# Fitting a nanobody to a Mor domain protein

The target is a Mor transcription activator domain-containing protein from Candidatus Hamiltonella defensa: MFKGGFILPNLLQEMTDVLGPALTYKLGQSMGGARVYVPKKIQADDPLGLLLGGQDAERLCAHYAGNVLDLPSKYFFRAVRNHHIRQEYHSGTLTGSRADHLALKYGLSRRQVLNVVRQQCHFD

The starting binder is a 121-residue nanobody: DVQLQESGGGSVQAGGSLTLSCTASGLTFRDYYMGWYRQAPGKERELIATILVGGGPLYKDSVQGRFIITRDNTGDNTKSTVTLQMNRLKPEDTAVYYCNTRSADGSERTWGQGTRVTVSS

Predicted complex (target, then binder):
């Protein structure tokens, strides 16, 4: 459960713990709102394997094997993404541009990252 | 039993377009995943495009932006047609293309007989 003023569905919290926030967002871009079968053993030709790559799909399989997941809407996946972007932006000591690093990590433009961060900066 | 009827395929010059079609019948509900796989000579069969229950299309990186998969569920939910529009074809796209259906829980799979696509340079 995030600290930051909203409550996530339990499934989204669990997936974020398993995959981390960047891969969880990537999964949500394609599968948000879908029903997704997680096989007991991942095959190269499974949709999860296509989306996540074999290693990360196997980690998800280890946690959810044999279950059908009713994924929350894409809105919640974006909320998780934005929360972690803000956390990483304000807490990191990166060489070079933090916005460029996060843009690459989350598959966004630099401008999109700065827009997410700017909203948090105006909160107070 | 689920039955698949594939159509399309053939030969085309590089840069051309082809449309593959697959109609699945005998479905009992709209839960079946539908997608396209291909197998080039001497290579393993690979998933290239699929449409998930409740989700949007997924594509392999090598076809992203060139191929478009769409799905139309007609009538009483016992038939579903998936179409693969293949644009800007390359010689590397030469393969036998297979339609595939899969139950939502992944327990059942049905394969088409395959349709050959040849892209000449």
């Amino acid at each position: 459960m995030f600290k930051g003023g909203f409550i996530l569905p339990n499934l989204l919290q669990e997936m974020t713990d398993v995959l981390g926030p960047a891969l969880t967002y990537k999964l949500g871009q394609s599968m948000g709102g879908a029903r997704v079968y997680v096989p007991k053993k991942i095959q190269a030709d499974d949709p999860l394997g296509l989306l996540l790559g074999g290693q990360d799909a196997e980690r998800l399989c280890a946690h959810y094997a044999g279950n059908v997941l009713d994924l929350p809407s894409k809105y919640f996946f974006r909320a998780v993404r934005n929360h972690h972007i803000r956390q990483e932006y304000h807490s990191g000591t990166l060489t070079g541009s933090r916005a460029d690093h996060l843009a690459l990590k989350y598959g966004l433009s630099r401008r999109q990252v700065l827009n997410v961060v700017r909203q948090q900066c105006h909160f107070d | 039993d689920v039955q698949l009827q594939e159509s399309g395929g053939g030969s085309v010059q590089a840069g051309g377009s082809l449309t593959l079609s697959c109609t699945a019948s005998g479905l009992t509900f709209r839960d079946y995943y539908m997608g396209w796989y291909r197998q080039a000579p001497g290579k393993e069969r690979e998933l290239i495009a699929t449409i998930l229950v409740g989700g949007g299309p997924l594509y392999k990186d090598s076809v992203q932006g060139r191929f478009i998969i769409t799905r139309d569920n007609t009538g009483d939910n016992t038939k579903s047609t998936v179409t693969l529009q293949m644009n800007r074809l390359k010689p590397e796209d030469t393969a036998v293309y297979y339609c595939n259906t899969r139950s939502a829980d992944g327990s059942e799979r049905t394969w088409g007989q395959g349709t050959r696509v040849t892209v000449s340079s």

The site on the target combines helical residues, including Ser30, Met31, Pro47, Leu50 and Leu51, with a strand running from Gly33 to Tyr37 and a loop carrying Asp45 and Asp46. At the start, binder Arg102 and Arg109 form salt bridges with target Asp46 and Asp45, respectively, while binder Asp31 pairs with target Arg35.

All structures and binding outcomes here are computed predictions, not measurements. Numbering is sequential along each chain and follows no antibody scheme. Each variant is made from, and compared with, the best design so far, called the reference.

## V53P

Binder Val53, in the CDR2 loop, only grazes target Ala34. Does V53P undermine what the reference already does well?

Prediction: No, it builds on it, and V53P is kept. Pro53 makes no lasting target contact, so contacts do not explain the gain. Proline restricts the backbone and may steady the loop.

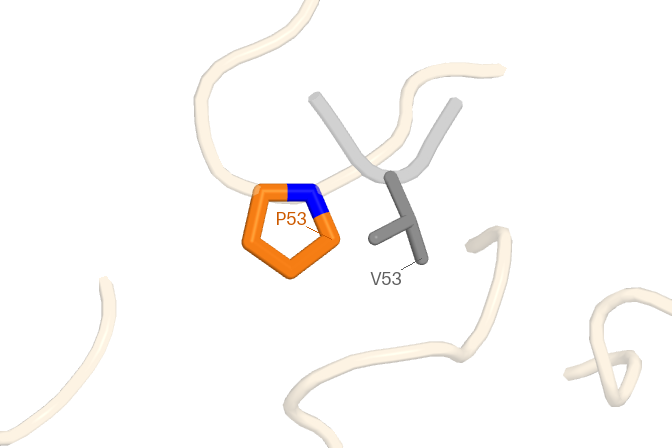
V53P is shown with the old binder laid onto the new pose, the old side chain gray and the new orange; target residues, otherwise blue, are too distant to appear. The close-ups each come from a single predicted structure, whose polar contacts are dashed; the discussion ignores those that don't recur across predictions.

## L52Y

Binder Leu52, also in CDR2, rests against target Met31. Does the L52Y variant hold on to the target more tightly?

Prediction: Seemingly yes, and it becomes the reference. Tyr52 keeps target Met31 and adds Ala34, Val36 and Pro47, although binder Leu58 and Lys60 each give up a contact. The broad ring probably covers this nonpolar patch more fully.

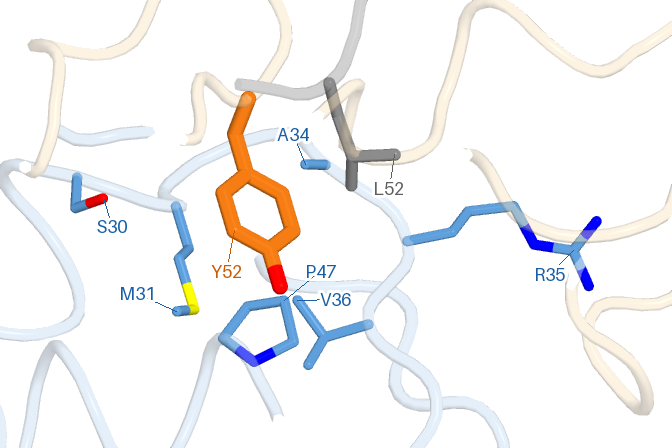
L52Y is shown with target Ser30, Met31, Ala34, Arg35, Val36 and Pro47.

## R30S

Binder Arg30, in CDR1, has no stable contact with the target. Might the R30S variant be expected to bind more poorly?

Prediction: Yes, far poorer binding is expected, so Arg30 stays. Serine finds no partner either, and the contacts leave the drop unexplained. Arginine may help support the loop's shape.

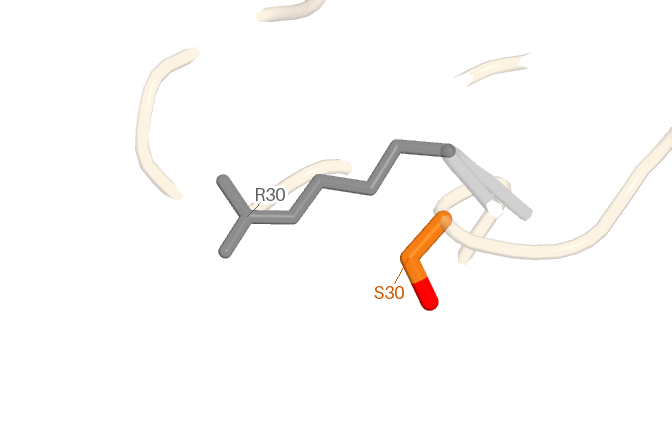
R30S is shown with no target residue near enough to draw.

## F29Y

Binder Phe29, in CDR1, also lacks a lasting target contact. Does F29Y weaken binding?

Prediction: Yes, greatly, and the reference stands. Tyr29 gains no partner, while binder Asp31 and Tyr33 lose their packing against target Arg35 and Pro47, respectively. The added hydroxyl may disturb how CDR1 folds against the nanobody.

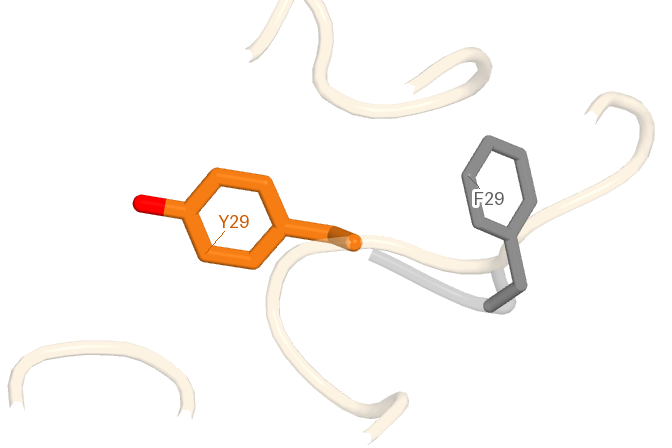
F29Y is shown with the old binder laid onto the new pose and no target residue in range.

## T28I, F29Y and P57I

Binder Thr28 and Phe29 in CDR1, and Pro57 in CDR2, make no consistent target contacts. Does the variant with T28I, F29Y and P57I show enhanced affinity over the reference?

Prediction: No, sharply diminished, and the variant is dropped. It cannot be placed reliably on the target. F29Y, harmful alone, is a plausible cause, but the other substitutions cannot be judged separately.

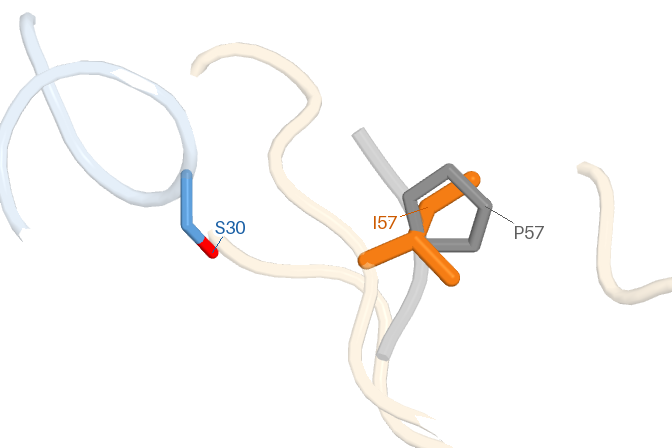
P57I is shown near target Ser30, with the variant laid onto the earlier design's pose.

## R102V

Binder Arg102, in CDR3, lies against target Tyr37 and forms a salt bridge with Asp46. Does R102V undermine what the reference does well?

Prediction: Yes, it undermines it badly, so Arg102 remains. Val102 loses both contacts, presumably because it has neither the reach nor the positive charge.

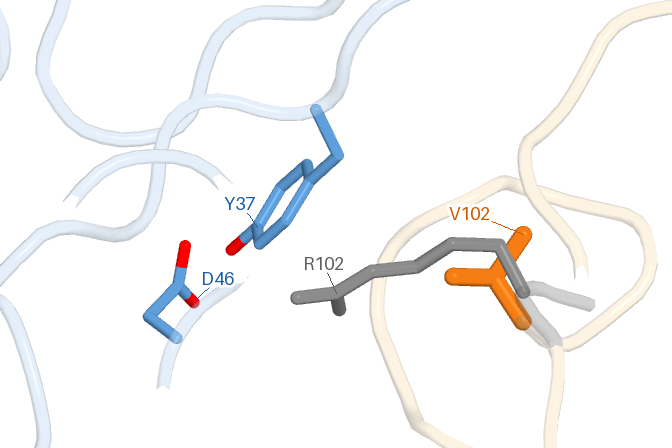
R102V is shown with target Tyr37 and Asp46.

## Y52N

Binder Tyr52 covers target Met31, Ala34, Val36 and Pro47. Does the Y52N variant hold on more tightly?

Prediction: Seemingly not; its grip loosens greatly, and Tyr52 stays. Asn52 hydrogen-bonds to target Ser30 but keeps only Met31 of the earlier partners. A small polar side chain apparently cannot replace the ring's broad packing.

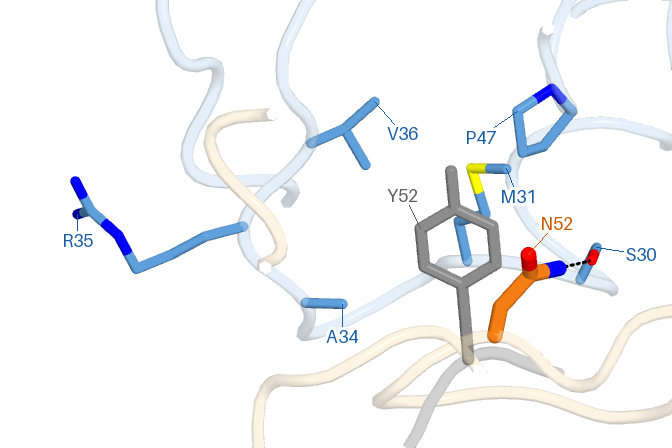
Y52N is shown with target Ser30, Met31, Ala34, Arg35, Val36 and Pro47.

## P57I, L58A and S103A

Binder Leu58, in CDR2, touches target Ser30 and Leu51, whereas binder Pro57 and CDR3's Ser103 have no regular partners. Might the variant with P57I, L58A and S103A be expected to bind more poorly?

Prediction: No; it should bind better, and all three substitutions are kept. Ala58 meets target Leu50, while Ile57 and Ala103 form no lasting contacts. The pose shifts: binder Tyr33 gains target Met31, binder Asp31 moves its packing from target Arg35 to Ala34, and binder Arg109 loses its bridge to target Asp45. A smaller residue at 58 may permit this reseating, but no single substitution can be credited.

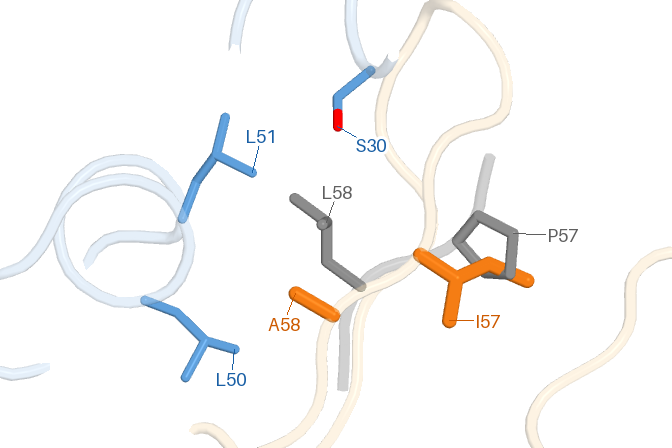
L58A and P57I are shown with target Ser30, Leu50 and Leu51.

## D31E

Binder Asp31, in CDR1, now touches target Ala34 and hydrogen-bonds to the backbone of Arg35. Does D31E weaken binding?

Prediction: No, binding looks about the same, and the reference keeps Asp31. Glu31 makes both contacts too, suggesting room for a slightly longer acid.

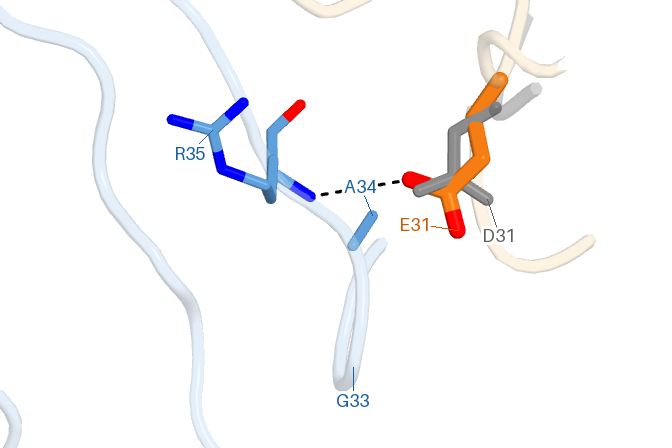
D31E is shown with target Gly33, Ala34 and Arg35.

## G54I

The backbone of binder Gly54, in CDR2, hydrogen-bonds to target Lys74 and to the backbone of target Ser30. Does the G54I variant show enhanced affinity?

Prediction: No, greatly diminished, so Gly54 stays. No trustworthy pose emerges. A bulky, branched residue probably fits poorly where the backbones approach so closely.

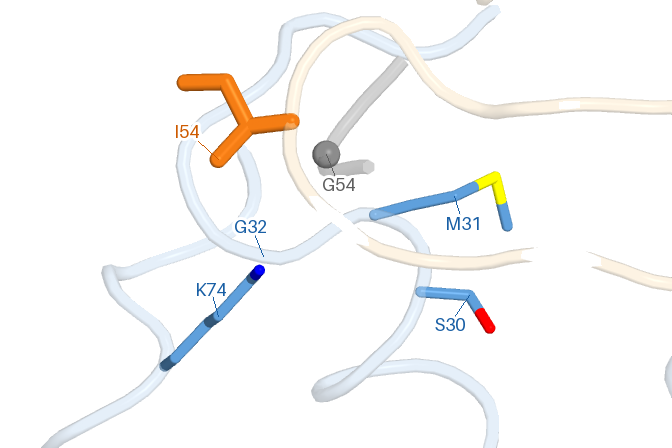
G54I is laid onto the earlier design's pose, beside target Ser30, Met31, Gly32 and Lys74.

## P53V

In the current pose, binder Pro53 sits against target Met31. Does P53V, which restores the starting residue, undermine the reference?

Prediction: Yes, severely, and proline is retained. Val53 loses that contact, and binder Tyr33 also parts from target Met31. Both comparisons at this position fit the idea that proline organizes CDR2.

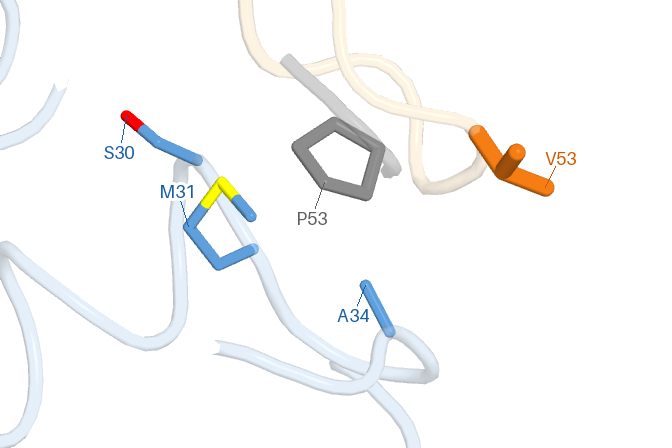
P53V is shown with target Ser30, Met31 and Ala34.

## D31L, Y52L and R109E

Binder Asp31 contacts target Ala34 and Arg35, while binder Arg109, in CDR3, now has no stable partner. Binder Tyr52 nestles among target Ser30, Met31, Pro47 and Leu51, hydrogen-bonding to the backbones of the last two. Does the variant with D31L, Y52L and R109E hold on more tightly?

Prediction: Seemingly not; its grip loosens, and it is set aside. Leu31 keeps only target Ala34, Leu52 keeps target Met31 and Leu51, and Glu109 is unpaired. The lost hydrogen bonds may matter, as may added negative charge facing an acidic loop, but these effects cannot be separated.

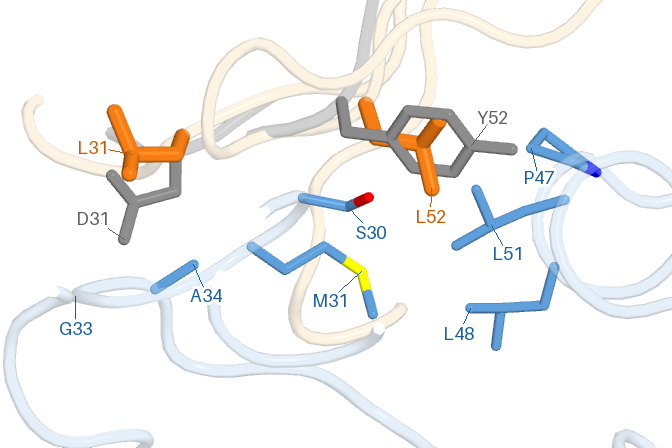
Y52L and D31L are shown with target residues including Met31, Ala34, Pro47 and Leu51.

## A58T

Binder Ala58 leans on target Leu50. Might the A58T variant be expected to bind more poorly?

Prediction: Yes, much poorer binding is expected, so Ala58 stays. The pose is too uncertain to read contacts from. Since the larger leucine fits in earlier designs, threonine's branching near the backbone or its polarity may matter more than its size.

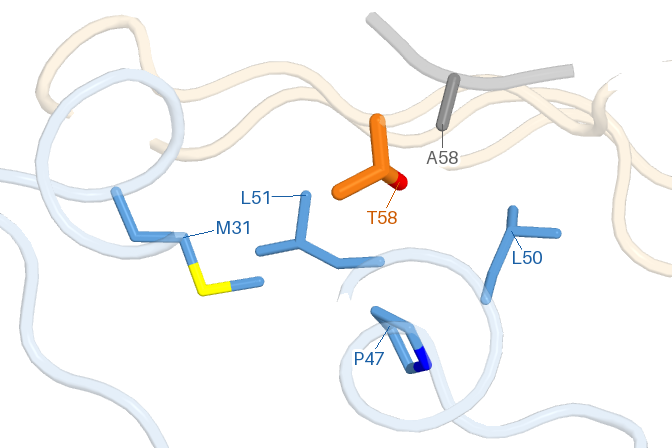
A58T is shown with target Met31, Pro47, Leu50 and Leu51.

## Y33W

Binder Tyr33, in CDR1, presses against target Met31 and Pro47. Does Y33W weaken binding?

Prediction: Yes, by a wide margin, and Tyr33 remains. Trp33 keeps only target Pro47, and binder Gly54 and Ala104 lose their backbone hydrogen bonds to target Ser30 and Tyr37, respectively. The larger ring may wedge the surfaces apart.

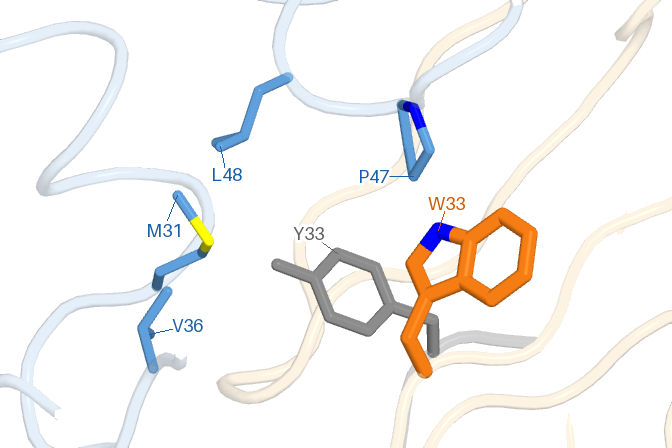
Y33W is shown with target Met31, Val36, Pro47 and Leu48.

## G55Q, G56S and D105Y

In CDR2, binder Gly55 shares a backbone hydrogen bond with target Ser30, and binder Gly56 brushes target Gln29 and Ser30. Binder Asp105, in CDR3, skims target Arg35, Tyr37 and Val68. Does the variant with G55Q, G56S and D105Y show enhanced affinity?

Prediction: No, diminished, so none is kept. Ser56 hydrogen-bonds to target Ser30, and Tyr105 gains packing and a backbone hydrogen bond with target Arg35, but Gln55 loses glycine's backbone bond. Disturbing the glycine-rich turn may outweigh the gains, though no substitution is isolated here.

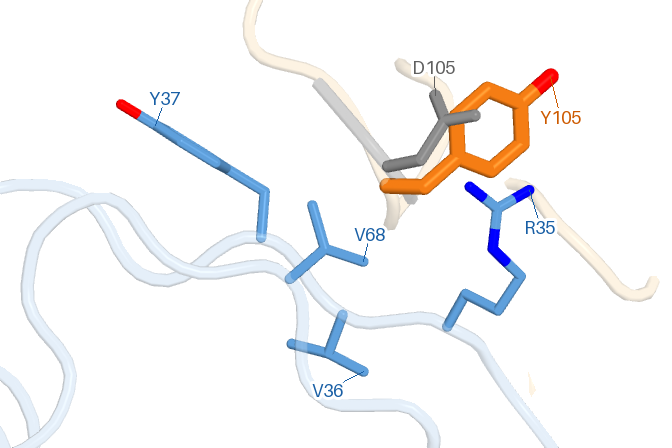
D105Y is shown with target Arg35, Val36, Tyr37 and Val68.

## Y59F

Binder Tyr59, in CDR2, only just reaches target Leu50. Does Y59F undermine what the reference does well?

Prediction: No, it keeps pace, and the reference is unchanged. Phe59 makes the same glancing contact, so the hydroxyl seems to contribute little.

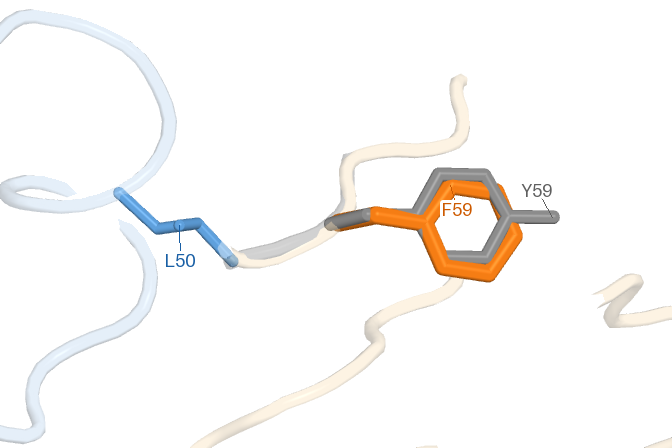
Y59F is shown with target Leu50.

## What this target wants from a binder

The best design carries L52Y, V53P, P57I, L58A and S103A. It is predicted to bind far better than the start, with a confidently modelled interface.

Its sequence is: DVQLQESGGGSVQAGGSLTLSCTASGLTFRDYYMGWYRQAPGKERELIATIYPGGGIAYKDSVQGRFIITRDNTGDNTKSTVTLQMNRLKPEDTAVYYCNTRAADGSERTWGQGTRVTVSS

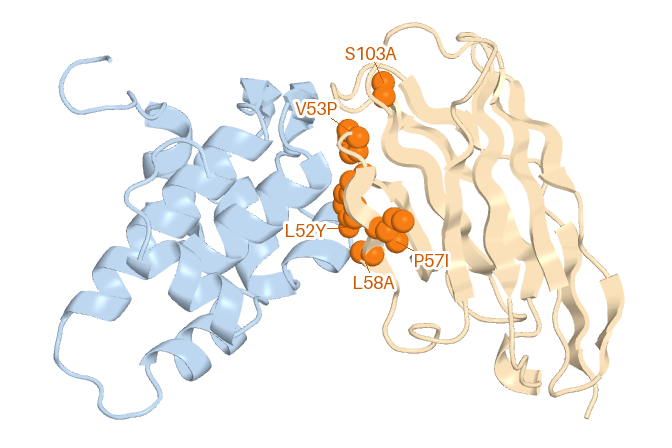
The final complex is shown with the target pale blue, the binder pale orange and the side chains that differ from the start as orange spheres.

The predictions favor tyrosines at binder positions 33 and 52, covering target Met31 and Pro47, with Tyr52 also hydrogen-bonding to the target backbone. They favor proline at 53 and glycines at 54 and 55, a turn that meets the backbone of target Ser30. Alanine suits position 58, beside target Leu50, in the final pose.

At the acidic loop, they favor a long, positive side chain at binder position 102 to pair with target Asp46. Binder framework residues Tyr37 and Leu47 contact target Asp45, and binder Ala104 bonds to the target strand, though no variant tests these three.

Glutamate at binder position 31 and phenylalanine at 59 appear tolerated. The predictions disfavor tryptophan at 33, asparagine at 52, valine at 53 or 102, isoleucine at 54 and threonine at 58. They also favor keeping binder Phe29 and Arg30, which seem to matter even without a lasting contact with the target.